Side-chain replacements in a minibinder against a Cytophagales ferredoxin

The target is a ferredoxin from Cytophagales, a member of a family of iron–sulfur electron carriers. Its site consists almost entirely of loops, which the 73-residue minibinder meets with its second and third helices and the loop between them.

Target sequence: MENVIVITSLKDRSIIFSDNEESFLDIFKKEKIQWMNICGGKGKCTTCRMLVVNGSENISKPAEVEERFLFLNRLKPGERLACQAKPIKGRIEIKTPRDYKLPHINYSDD

Starting binder: GIENIKKIIKKMRKVVKKHPEARNLLYDLEDLVEDEDLSDEEIIEDAKILFYLFKRILREKGDDEAIREVFDN

A model of the two together, with the target as the first chain:
């Protein structure tokens, strides 16, 4: 089993990861992938959201702030916060939600 | 400045009644201006991004009047 994140909105960009308690946002920063994170990854906003296309069972359980945002309808079913969620193992496919795409990036699913 | 951003947020609140799909961006903007860990310069820069995304939703819906109401003085 390969530990891989695939970002389907960025031409299936693939990232090999280890289960080392890094968030998706930490991994994106290390890989120089631009991902919106206005609150700086502090769980105070929802701008780092990602849509999980496949492999949700391979991601950490929702953090308390993610559960709160879901209850408040600030986060939609199937969305996770990249700053809170951590990849655990296996294949995970994610994408940038349409309304949170950055203006200067060419996304492959436009 | 920050005062101008808050003025725009007030106008956005009226527009999201017609365009509920833009409501989450309004909430993110409201969280941004209340963030005690950010400088005014950081808030202003990040707000420009959220304004762009909000305007993009309105353009996709074809509501040019709403765009002018919120962003034109």
């Amino acid at each position: 089993m390969e530990n891989v994140i695939v970002i389907t909105s960025l031409k299936d960009r693939s990232i090999i990861f280890s289960d080392n308690e890094e968030s998706f946002l930490d991994i994106f920063k290390k890989e120089k992938i631009q991902w919106m994170n206005i609150c700086g990854g502090k769980g105070k906003c929802t701008t780092c959201r990602m849509l999980v296309v496949n492999g949700s069972e391979n991601i950490s359980k929702p953090a308390e702030v993610e559960e709160r945002f879901l209850f408040l309808n600030r986060l939609k079913p199937g969305e996770r916060l990249a700053c809170q969620a951590k990849p655990i193992k296996g294949r995970i496919e994610i994408k940038t939600p349409r309304d949170y795409k950055l203006p200067h990036i060419n996304y492959s699913d436009d | 400045g920050i005062e101008n951003i808050k003025k725009i947020i007030k106008k956005m609140r009226k527009v999201v009644k017609k365009h509920p799909e833009a409501r989450n961006l309004l909430y993110d903007l409201e969280d941004l201006v209340e963030d005690e860990d950010l400088s005014d310069e950081e808030i202003i820069e990040d707000a420009k991004i959220l304004f762009y995304l909000f305007k993009r939703i309105l353009r996709e819906k074809g509501d040019d009047e709403a765009i002018r109401e919120v962003f034109d003085n």

The site combines the target's nonpolar Met36, Ile38 and Pro103 with Thr46, Thr47, Tyr100 and basic residues including Lys42, Lys44 and Arg74. All structures and binding outcomes here are computed, not measured. Each step alters the reference, the best design so far.

The first replacement, L50H, should make the binder far less avid than the reference. Leu50, in helix 3, rests against the target's Ile38, whereas the variant has no reliable pose. A polar imidazole presumably suits this aliphatic neighbour poorly.

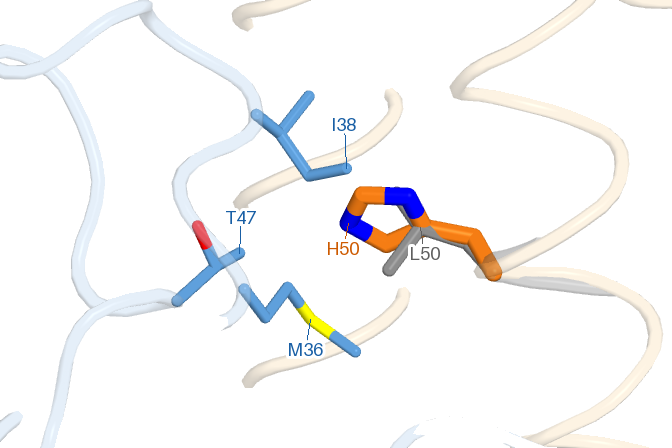
L50H beside the target's Met36, Ile38 and Thr47, with the old side chain gray, the new one orange and target residues blue. Dashes in these pictures mark polar contacts in a single prediction; the text counts only contacts that most of the models share.

The L25I variant is predicted to bind more strongly and becomes the reference. Either side chain at this helix 2 position meets the target's Tyr100, but now the binder's Leu53 does too. The branching of isoleucine may favor tighter packing around the ring.

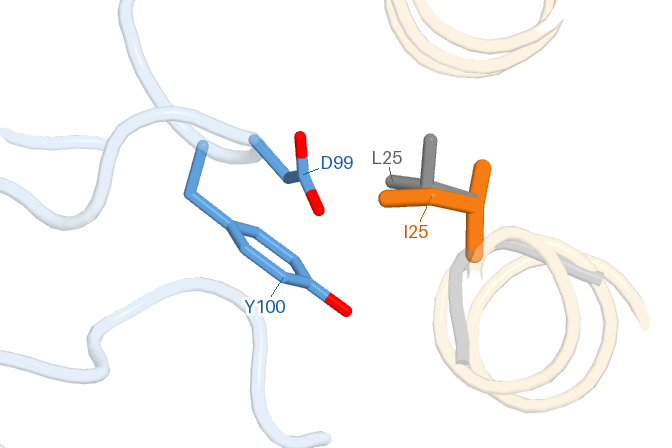
L25I with the target's Asp99 and Tyr100.

Relative to the reference, D28R with R56N probably binds far worse. Asp28, in helix 2, hydrogen-bonds to the target's Thr46 and Tyr100 and pairs with its Arg74; Arg56, in helix 3, bonds to the target backbone at Arg98 and Lys101. No dependable pose remains. Charge reversal beside Arg74 and shorter reach at position 56 could each be responsible.

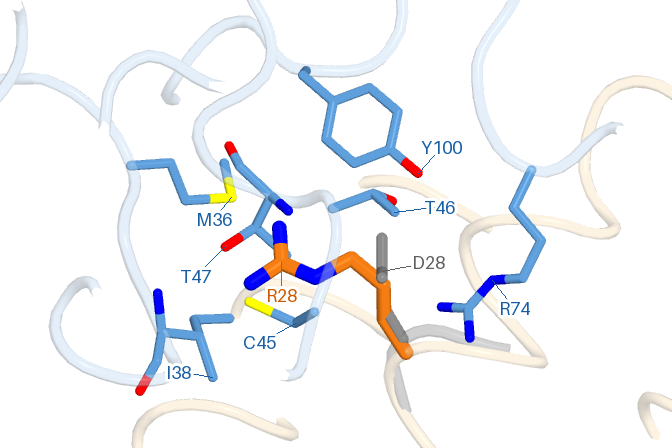
D28R laid onto the earlier pose, near the target's Thr46, Thr47, Arg74 and Tyr100.

For N24F, D28N and L32Y together, the prediction is much worse. These helix 2 positions originally contact the target's Arg49 and Arg74, its threonine pair, and its Ile38, respectively. The variant cannot be placed with confidence, so the effects of two added rings and a lost charge cannot be separated.

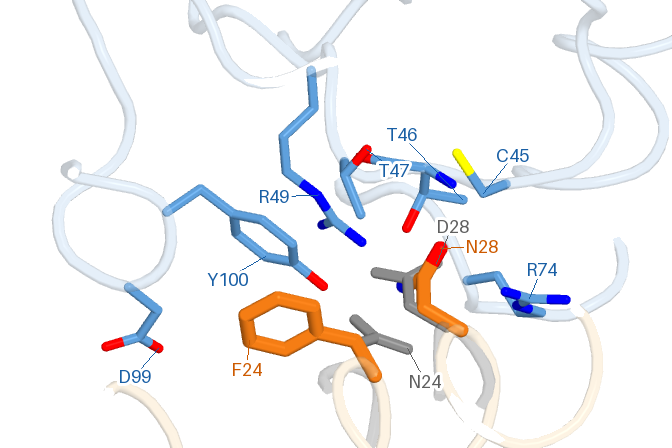
D28N and N24F laid onto the earlier pose, near the target's Thr46, Arg49, Arg74 and Tyr100.

Combining L38Q with I49L is expected to strengthen binding, and both are kept. In the binder's loop, Leu38 only grazes the target's Ile38, while glutamine hydrogen-bonds to its backbone. In helix 3, Leu49 retains the contact with the target's Met36 and adds Pro103. Either gain might outweigh the loss of Leu53's contact with the target's Tyr100.

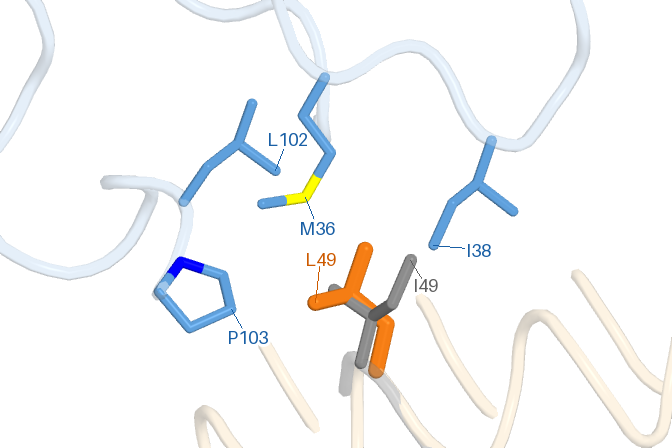
I49L among the target's Met36, Ile38, Leu102 and Pro103.

The binder bearing L49V and I57V falls far short of the reference in prediction. Val49 keeps the target's Met36 but misses Pro103, and Val57 only brushes Asp99. Leu53 also displaces Ile25 as a partner of the target's Tyr100. Shortening both side chains plausibly leaves helix 3 underpacked.

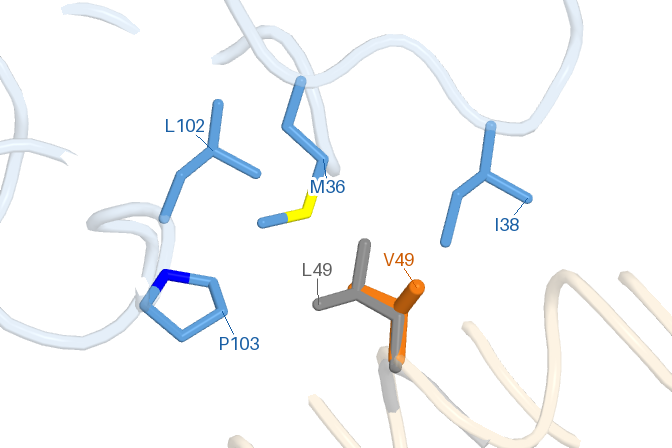
L49V with the target's Met36, Ile38, Leu102 and Pro103.

The N24D mutant should bind about as the reference does, and is not adopted. Asn24 touches the target's Arg49 and Arg74 and bonds to the latter's backbone; aspartate gives up Arg74 for salt bridges to Arg49 and Lys76. The exchange appears to be even.

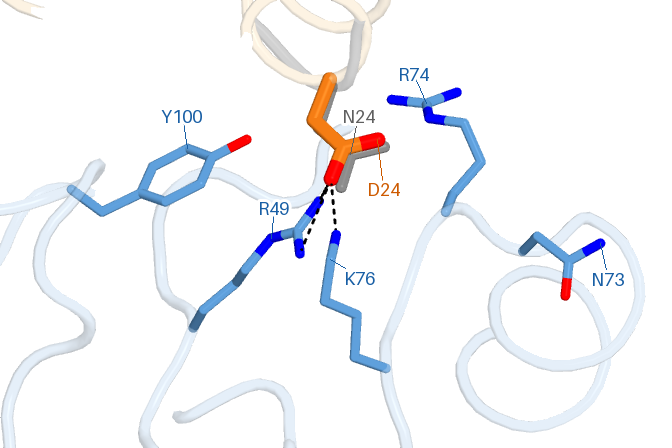
N24D near the target's Arg49, Arg74 and Lys76.

The D31E variant is modelled as binding less strongly. Both acids at this helix 2 position form a salt bridge with the target's Arg74, so the contacts do not explain the decline.

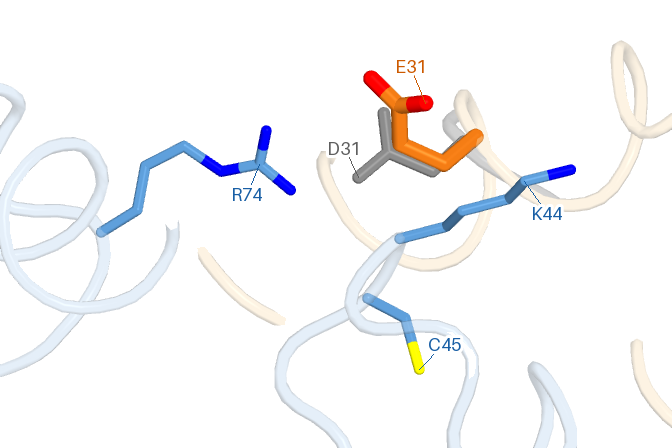
D31E near the target's Lys44, Cys45 and Arg74.

Pairing D31E with R56P probably weakens binding greatly, and yields no trustworthy pose. The glutamate is already unfavorable alone. Proline likely compounds this, since it distorts helices and cannot supply Arg56's hydrogen bonds to the target backbone.

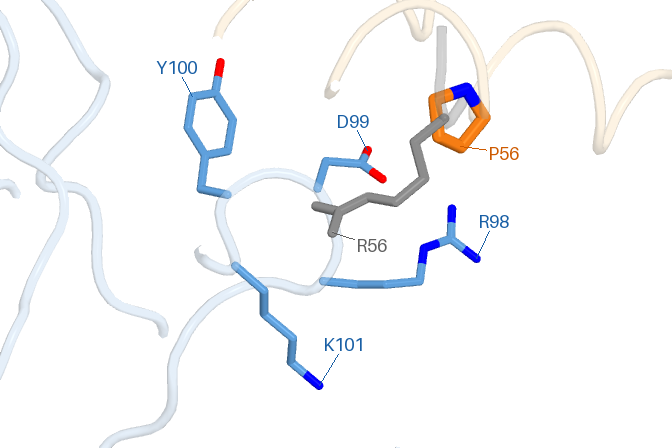
R56P opposite the target's Arg98, Asp99, Tyr100 and Lys101.

For D46N the computed verdict is better, and it enters the reference. This helix 3 residue still lies against the target's Ile38 and now hydrogen-bonds to its backbone. An amide can donate to a carbonyl, as a carboxylate cannot, and may be easier to bury beside a nonpolar side chain.

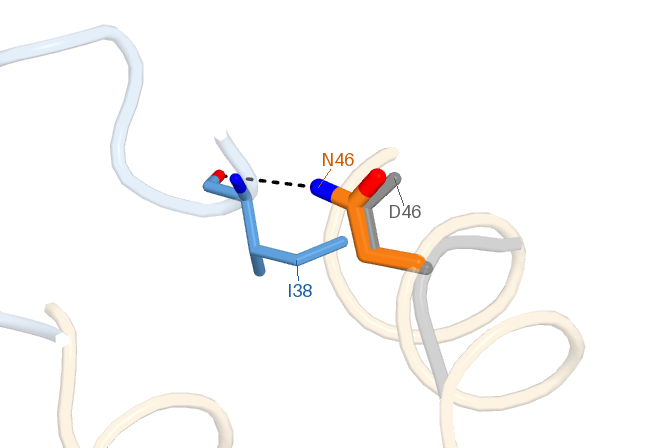
D46N against the target's Ile38.

Together, N24F, D31A and I57V are expected to strengthen binding, and all are carried forward. Where Asn24 touches only the target's Arg74 in the reference, Phe24 spreads across Arg49, Arg74, Leu75, Lys76 and Tyr100, and its backbone bonds to Tyr100. Ala31 forfeits the Arg74 salt bridge, Val57 stays against Asp99, and the binder's Arg23 gains a hydrogen bond to the target's Asn73. Ile25, Leu32 and Leu49 each lose some packing. Evidently N24F and I57V, both seen in poor combinations earlier, can be accommodated.

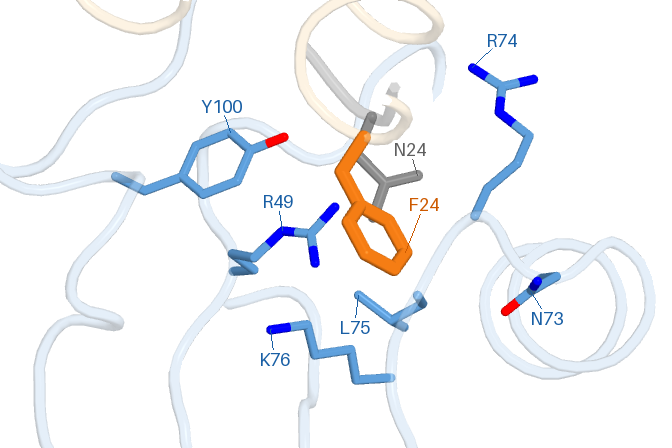
N24F among the target's Arg49, Arg74, Leu75, Lys76 and Tyr100.

The binder bearing F24A is predicted to underperform the reference. Alanine preserves the backbone bond to the target's Tyr100 but loses the ring's packing, and Arg23 lets go of the target's Asn73. Ile25 and Leu53 close on Tyr100, apparently without compensating. This isolates a contribution from the phenyl ring, which probably covers the aliphatic stems of the target's basic side chains.

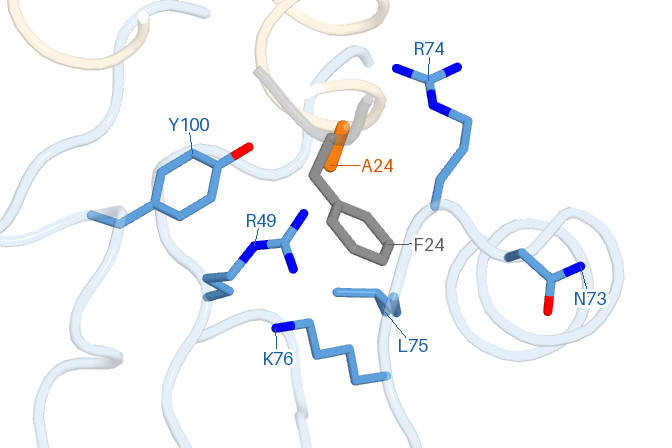
F24A with the target's Arg49, Arg74, Leu75, Lys76 and Tyr100.

The E21Y mutant should bind much like the reference, which stands. Glu21, in helix 2, scarcely reaches the target's Asp99, and tyrosine finds no lasting partner, suggesting a peripheral position. Packing against the target's Tyr100 merely passes from Phe24 to Ile25.

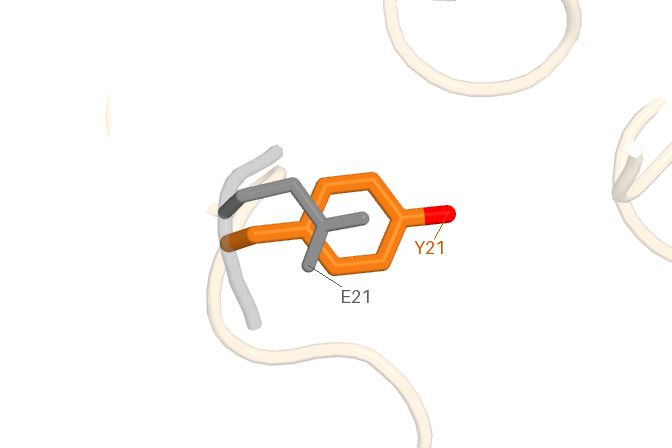
E21Y, with no target residue near enough to be drawn.

The variant with F24N, N46K and L49M is computed to bind far less strongly. Asn24 hydrogen-bonds to the target's Arg74 but abandons the ring's other partners. Lys46 contacts the target's Ile38 and its backbone, and Met49 adds Leu102, while Arg23 and Val57 lose their contacts. Removing the ring probably contributes, as with alanine, and a new positive charge facing a basic site may also matter.

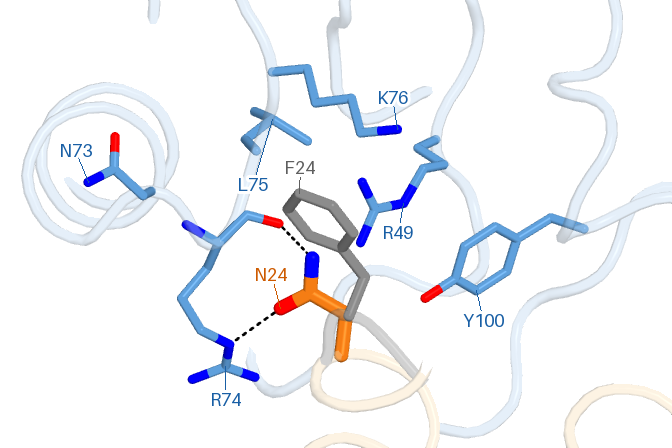
F24N near the target's Arg49, Arg74 and Tyr100.

Alone, D28N probably binds far worse than the reference. Asparagine retains the hydrogen bonds to the target's Thr46 and Tyr100 and the packing on its threonines, yet Phe24 disengages from Tyr100 and Arg23 from Asn73. The negative charge therefore seems important, perhaps because it strengthens those bonds in basic surroundings. This fits both earlier combinations that removed Asp28.

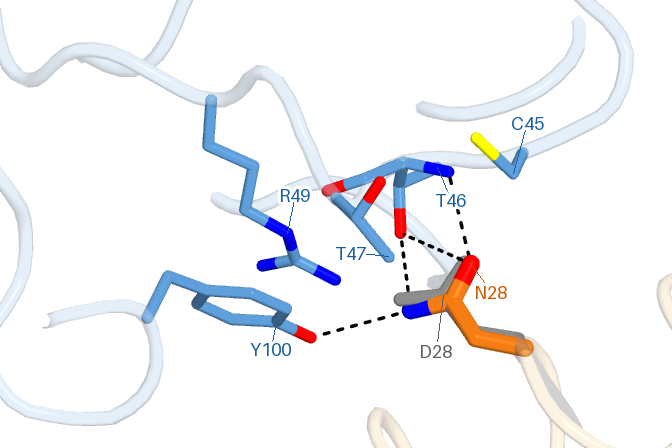
D28N with the target's Thr46, Thr47, Arg49 and Tyr100.

With D35E, the prediction is again worse. Asp35, in the binder's loop, forms a salt bridge with the target's Lys44, whereas glutamate only skims Cys39, Lys42 and Lys44. The binder's Asp37 loses its Lys44 bridge as well. The extra methylene seems to misalign the acidic pair.

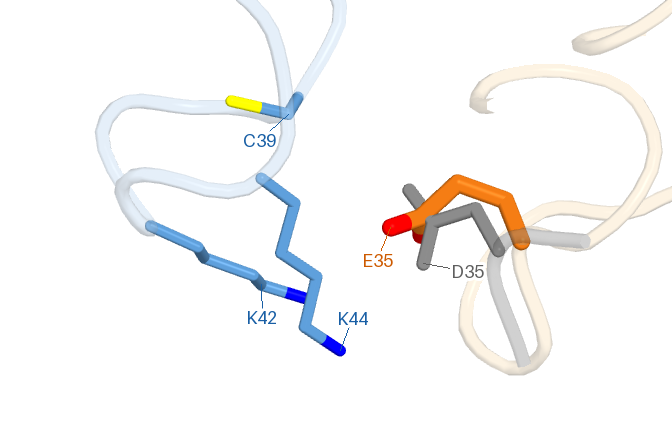
D35E near the target's Cys39, Lys42 and Lys44.

The best design overall carries N24F, L25I, D31A, L38Q, D46N, I49L and I57V. It has a confidently modelled interface and is predicted to bind far better than the starting binder.

Final binder: GIENIKKIIKKMRKVVKKHPEARFILYDLEALVEDEDQSDEEIIENAKLLFYLFKRVLREKGDDEAIREVFDN

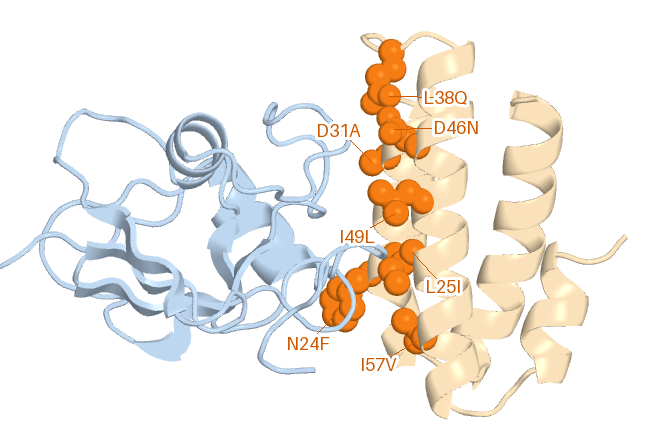
The final complex, with the target pale blue, the binder pale orange and side chains that differ from the start as orange spheres.

On helix 2, the predictions favor a charged aspartate at binder position 28, bonded to the target's Thr46 and Tyr100, and a phenyl ring at 24, lying across Arg49 and Arg74 to Lys76. Isoleucine is preferred to leucine at 25, while position 21 looks tolerant and the salt bridge at 31 dispensable. In the loop, they favor short acids at 35 and 37 facing the target's Lys42 and Lys44. Amides at 46 and, less certainly, 38 suit the backbone of the target's Ile38. On helix 3, the favored design sets leucines at 49, 50 and 53 against the target's Met36, Ile38 and Pro103, with Arg56 reaching its backbone from Arg98 to Lys101.

The predictions disfavor neutralizing Asp28, removing the ring at 24, placing histidine at 50 and lengthening the acids at 31 or 35. Reversing the charge at 28, shortening Leu49, replacing Arg56 and placing lysine at 46 also appear risky, although each is tested only in combination.